A phenylalanine in a surface loop was the landmark of this site on the target, ribosomal protein L7Ae/L30e/S12e/Gadd45 from Thermohalobacteraceae. It belonged to a hydrophobic patch, shared with nearby helices and bordered by charged and polar side chains. The binder was a 68-residue minibinder. Every structure and outcome here was computed, so the effects on binding are a model's plausible estimates and not measurements.

Target sequence: MKRIYSMLGLGRKAGFIETGGTACELSIKKKKCNLLIIAINASQNTKDKFMSLCKRYKIKYILFGDKELLGKSTGKESISIIAITDKQFTESLIKKLST

Starting binder sequence: SIILKRKTVTVDVDEADDLLELLQIIFRMKAEEVSKELGVRFVPRIKARRVGDKVTFLAFVQESGDSQ

Here is the predicted structure of the unmutated complex.
């Protein structure tokens, strides 16, 4: 759990993720998003919007984490949506989530 | 020579070891993928420079045989 938040913080600094609704939506539409992370406690409106976008554009998504912890780990107060935009970082992150 | 997956990243010194470990994993994975796809050996390259309390990494994947 804490290891995933730490990886996301480093990933942001390395330029492997996008945060925020507009940037994430663009990354999905431009097929730059390899995986979308939606906070478990994101609003239902946010969940509905981004799950629908991911289904339409065939982007994988997961529900993971708390929006305040996701924000803290990536240098913000609160983040409901994170787009992972690096293929190798996505594979490494998924591996950690499965263990 | 071909250079792929170029990134420049600056972090605080106390984060540098963890970031280096991440970059080594990610760029090794890319080098292995590209080597398989193209049939020519690619290797990860990571250069670091410290200025004060910051470290800047330059990471990329390069075709083997073009090293300087």

In the starting model, the binder's first helix laid L22, L23 and I26 over the patch formed by the target's L10, F16 and F89. Further along, binder M29, K30 and E33 gathered around target Q88. The binder's first strand ran past target K13 to F16, and binder K5, in a loop, reached target D86 and Q88. Each round was compared with the parent, meaning the top-ranked design at that point.

Round 1 changed E to K at position 33, in the binder's helix, and ranked level with the parent. The glutamate had formed a salt bridge with target K87 and a hydrogen bond to Q88, whereas the lysine only grazed Q88 and E91. Meanwhile, binder K30 took over from K5 as the partner of target D86 and Q88. Since reversing the charge cost nothing overall, the K87 bridge appeared dispensable. The parent stayed.

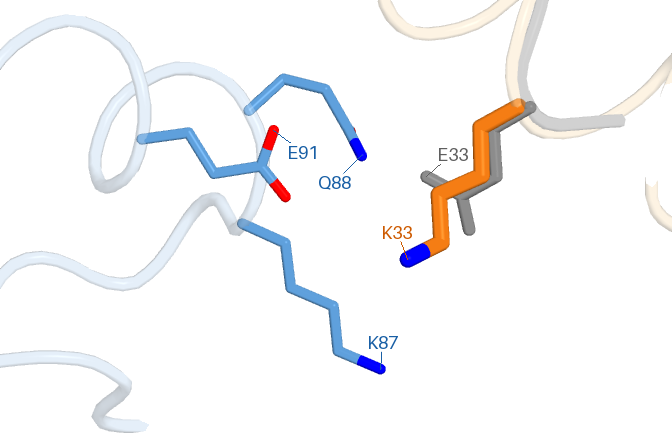
E to K at position 33 near target K87, Q88 and E91, with the old side chain in gray, the new one in orange and target residues in blue. These views use one predicted model apiece and draw its polar contacts as dashes; a bond that most other predictions lack is treated as absent in the text.

In round 2, I to M at position 26 scored below the parent. Both side chains lay against target F16, Q88 and F89. Binder K30 again replaced K5 at D86 and Q88, and binder E15 reached target L10, but binder K7 lost its hydrogen bond to the backbone of target G15. Compact, branched isoleucine may have filled the space by the aromatic rings better than flexible methionine.

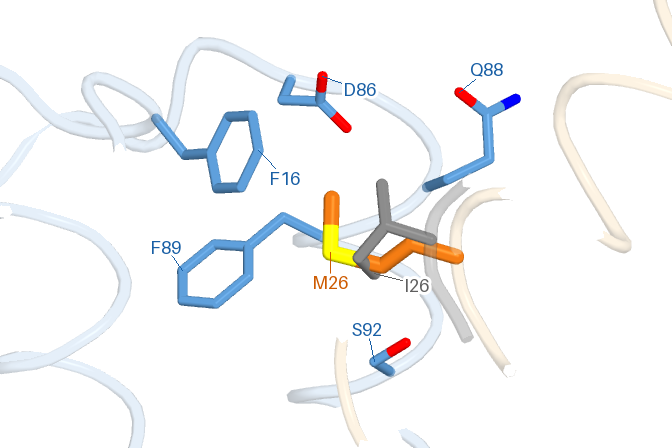
I to M at position 26, with target F16, D86, Q88, F89 and S92.

Round 3, E to D at position 33, ranked better and became the parent. The shorter acid kept the hydrogen bond to target Q88, gave up the bridge to K87 and sat close to the like-charged E91. Binder L19 came into contact with target A14, and K30 once more displaced K5. That exchange had also occurred in the previous rounds, so it could hardly explain the gain alone. A less flexible link to Q88 may have helped, but the contacts offered no clear reason.

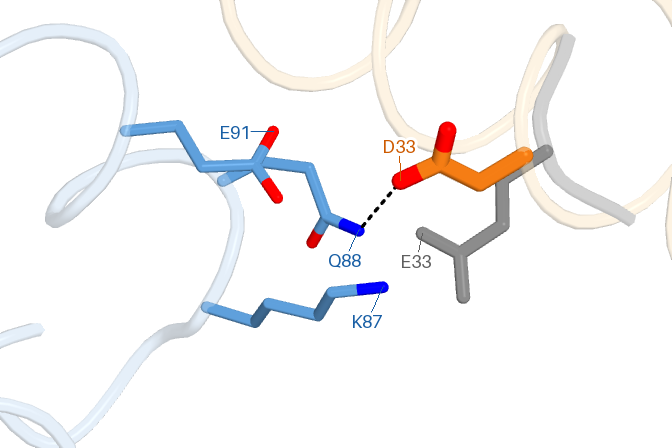
E to D at position 33, beside target K87, Q88 and E91.

Round 4 combined D to S at position 18 with L to R at position 19 and scored far below the parent. These helix residues had rested against target L10 and A14, respectively. The variant could not be placed on the target reliably, so its contacts were unknown. A long, charged arginine seemed a poor match for an alanine's methyl group, although the two edits could not be separated.

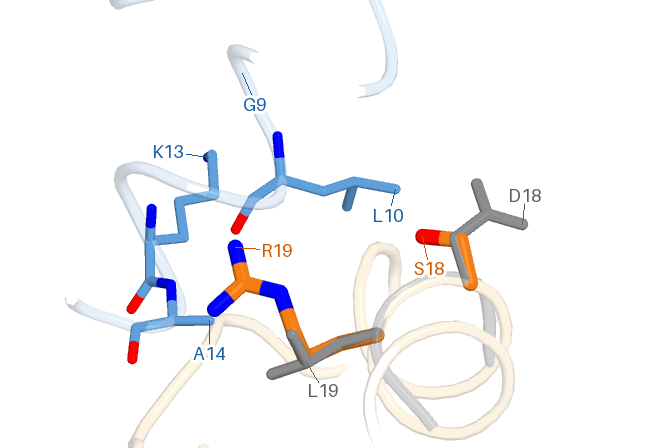
D to S at position 18 and L to R at position 19, with the variant laid onto the parent's pose near target G9, L10, K13 and A14.

V to I at position 9, in round 5, left the ranking essentially unchanged. This strand residue touched target A14 either way, and binder K7 added a contact with target G15. There was apparently room for an extra carbon but little to gain from it, and the valine stayed.

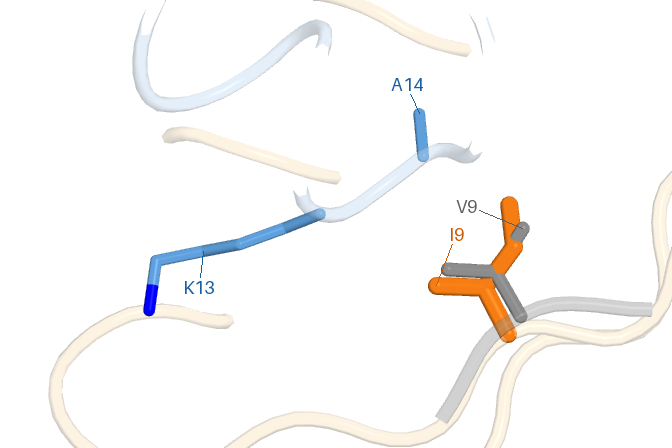
V to I at position 9, next to target K13 and A14.

Round 6 changed I to W at position 25 and ranked worse. The isoleucine, on the helix, had only brushed target S92, while the tryptophan pressed against it. A small polar serine offers a large ring little hydrophobic surface, which may be why closer contact did not pay.

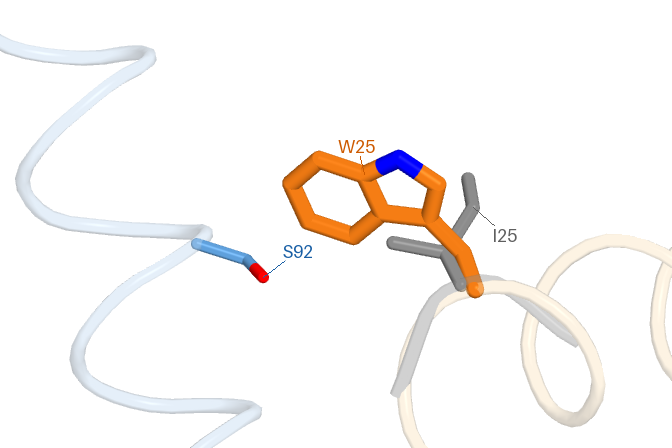
I to W at position 25, facing target S92.

Round 7 paired K to R at position 7 with E to D at position 15 and scored about even with the parent. On the strand, arginine kept the lysine's contact with target F16 and added hydrogen bonds to the backbone of A14 and G15. On the helix, aspartate preserved the salt bridge with target K13. Both edits conserved charge, and the pair was tolerated but not carried forward.

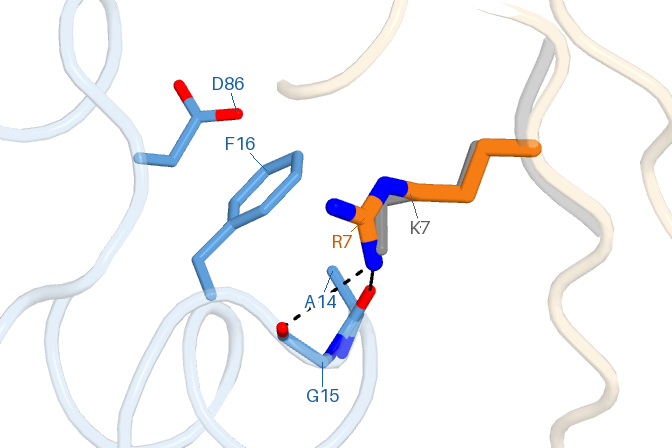
K to R at position 7, with target A14, G15, F16 and D86.

In round 8, L to N at position 23 together with M to R at position 29 ranked far worse. The leucine had sat against target F16, but the asparagine hardly reached F16 or A14. The arginine kept methionine's contact with target Q88 and gained a salt bridge to E91. Lost hydrophobic cover over F16 was a plausible cause, though either edit could have contributed.

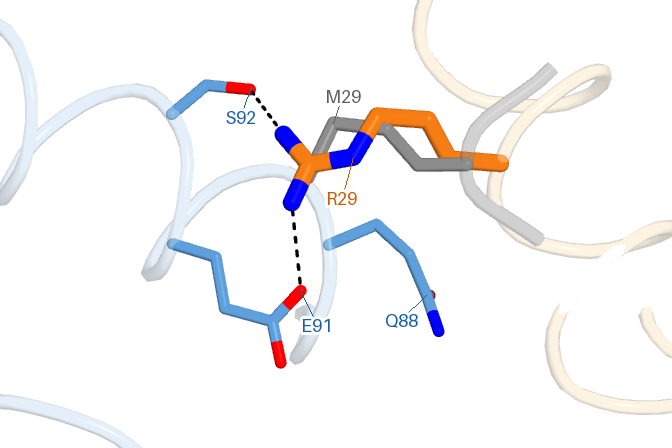
M to R at position 29, near target Q88, E91 and S92.

Round 9 made a single edit, L to K at position 23, and scored far below the parent. The lysine left target F16 for A14, touching it and hydrogen bonding to its backbone, while binder K7 gained contact with target G15. This result showed that replacing L23 could be costly by itself. As with asparagine, a polar group was probably a poor substitute for leucine beside the aromatic ring.

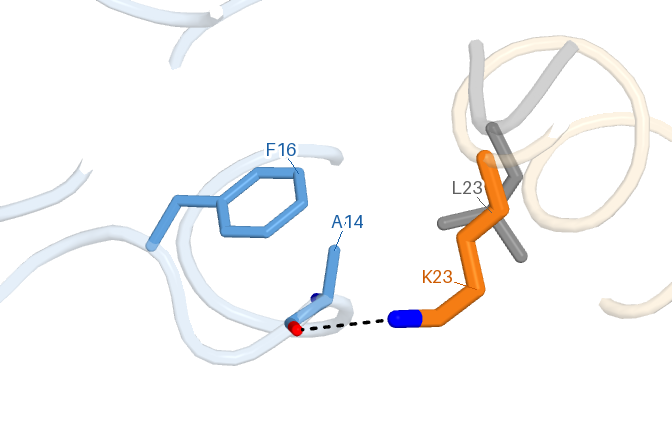
L to K at position 23, beside target A14 and F16.

With K to H at position 30, round 10 ranked worse. The histidine still touched and hydrogen bonded to target Q88, but the salt bridge with D86 was gone. Binder K5 returned to D86 and Q88, and binder L19 slipped off target A14. Shorter and mostly uncharged, histidine was likely a weaker partner for the aspartate.

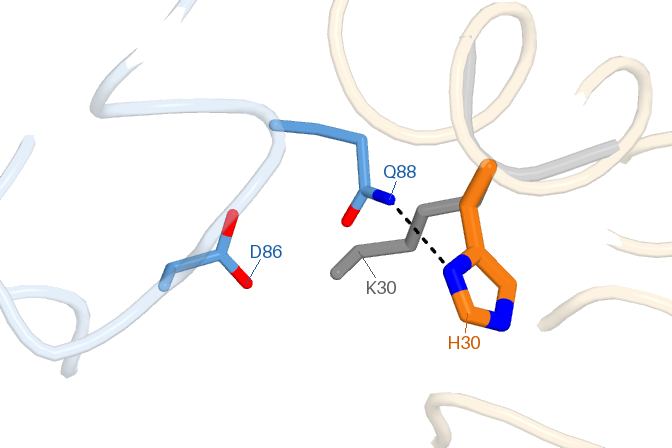
K to H at position 30, with target D86 and Q88.

Round 11 made two edits, K to V at position 7 and K to R at position 30, and fell far below the parent's score. The arginine reproduced the lysine's interactions with target D86 and Q88, but the short valine only skimmed A14 and F16. Binder D18, L19 and L23 also lost touch with target L10, A14 and F16, respectively. The helix seemed to have loosened, and neither edit could be singled out as the cause.

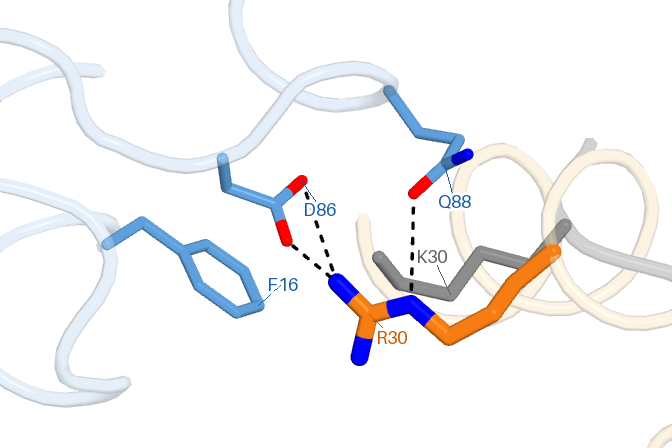
K to R at position 30, with target F16, D86 and Q88.

L to Y at position 19 ranked far worse in round 12. The tyrosine lay against target L10, where the leucine had met A14. Binder L22 traded target F89 for M7, binder D18 left L10, and binder E15 no longer nestled against K13. The ring was probably too bulky for this spot and shifted the helix.

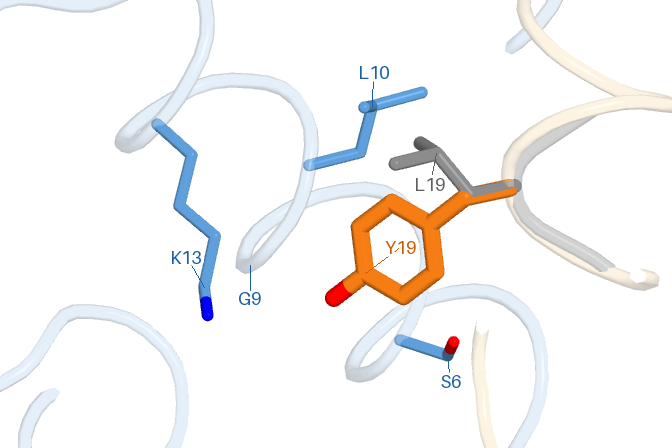
L to Y at position 19, with the parent laid onto the variant's pose near target S6, G9, L10 and K13.

Round 13 joined E to W at position 15 with K to H at position 30 and scored far below the parent. The tryptophan touched target K13 but could not form a salt bridge. The histidine hydrogen bonded to target D86 and Q88, again without the ion pair. Because histidine alone had cost less, losing the acid opposite K13 probably added to the damage.

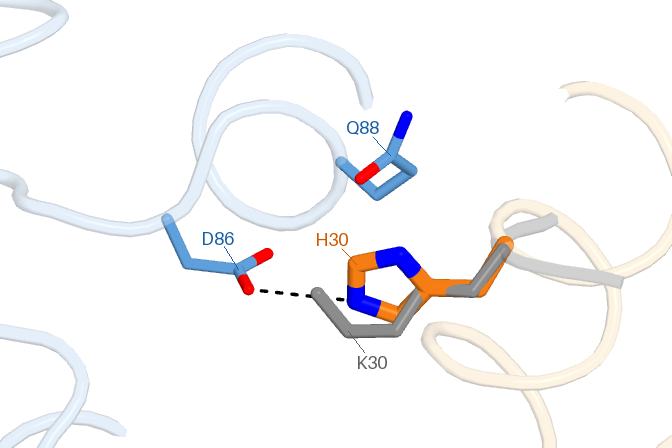
K to H at position 30, next to target D86 and Q88.

In round 14, I to Q at position 25 and E to R at position 32 scored above the parent, and both were carried forward. The glutamine hydrogen bonded to target S92, which isoleucine had scarcely reached. The arginine formed a salt bridge with target E91, where the glutamate had made no lasting contact. Each gave a polar target residue a complementary partner, but their shares of the gain were unknown.

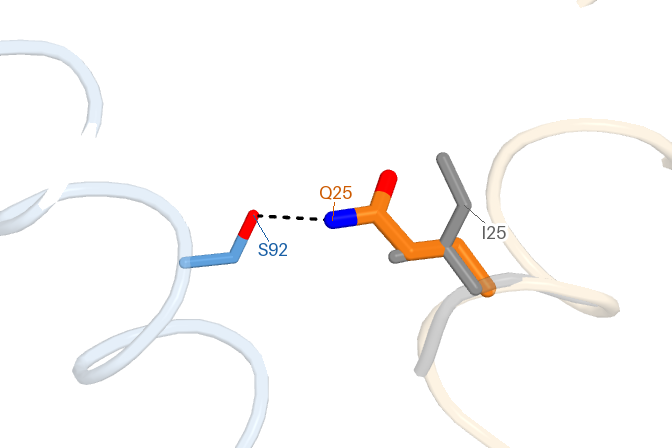
I to Q at position 25, facing target S92.

Round 15, V to L at position 9 plus M to Y at position 29, ranked far worse than the new parent. The leucine still met target A14, and the tyrosine touched Q88, E91 and S92 just as the methionine had. The contacts did not explain the drop. A rigid ring may have fitted poorly, or leucine may have suited the strand less well than a beta-branched residue.

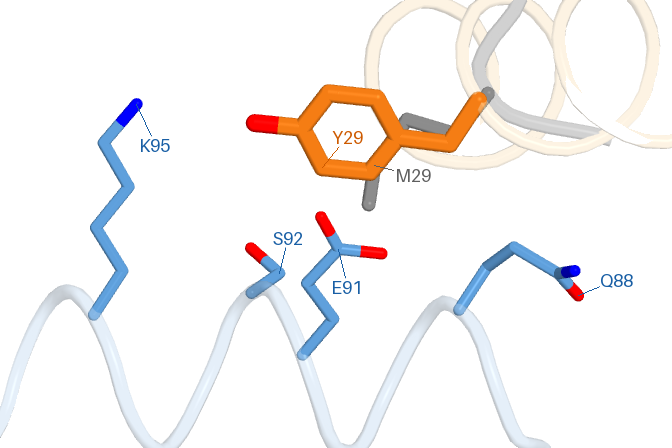
M to Y at position 29, with target Q88, E91, S92 and K95.

Round 16 changed K to W at position 7 and made no real difference to the ranking, so the parent stayed. Like the lysine in this parent, the tryptophan hydrogen bonded to the backbone of target A14 and lay against F16, and it also touched G15. Reach seemed to matter more here than charge.

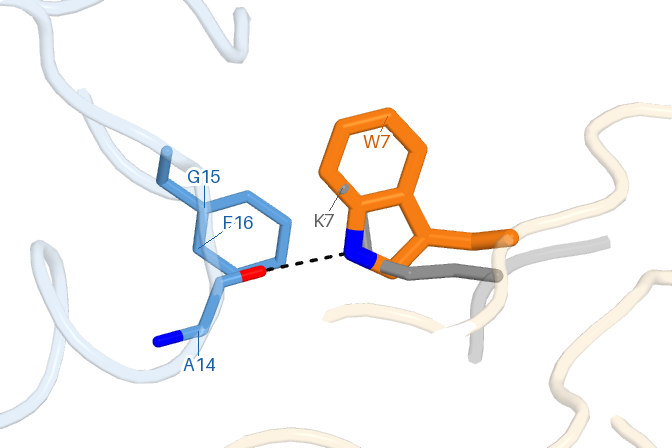
K to W at position 7, beside target A14, G15 and F16.

The best design overall came from round 14. It carried E to D at position 33, I to Q at position 25 and E to R at position 32, and it ranked far better than the start, with a confidently predicted interface.

Final binder sequence: SIILKRKTVTVDVDEADDLLELLQQIFRMKARDVSKELGVRFVPRIKARRVGDKVTFLAFVQESGDSQ

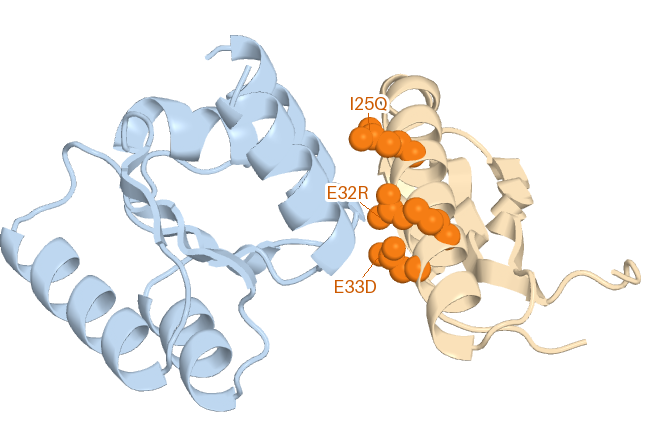
The whole final complex, with the target in pale blue, the binder in pale orange and the side chains that differ from the start as orange spheres.

Taken together, the predictions favored a binder helix with aliphatic side chains over the target's L10, F16 and F89, supplied by L22 and I26. They also favored leucine at binder positions 19 and 23, although neither was a steady contact in the final model. On the strand, V or I at position 9 suited target A14, and a long side chain at position 7 (K, R or W) covered F16.

Around that patch, the predictions preferred matched polar partners: an acid at binder position 15 for target K13, lysine at 30 for D86 and Q88, aspartate at 33 for Q88, and the combination of glutamine at 25 for S92 and arginine at 32 for E91. Methionine remained the choice at 29, where replacements were tried only alongside other edits. The predictions went against polar residues at 23, large rings at 19 and 25, methionine at 26 and histidine at 30.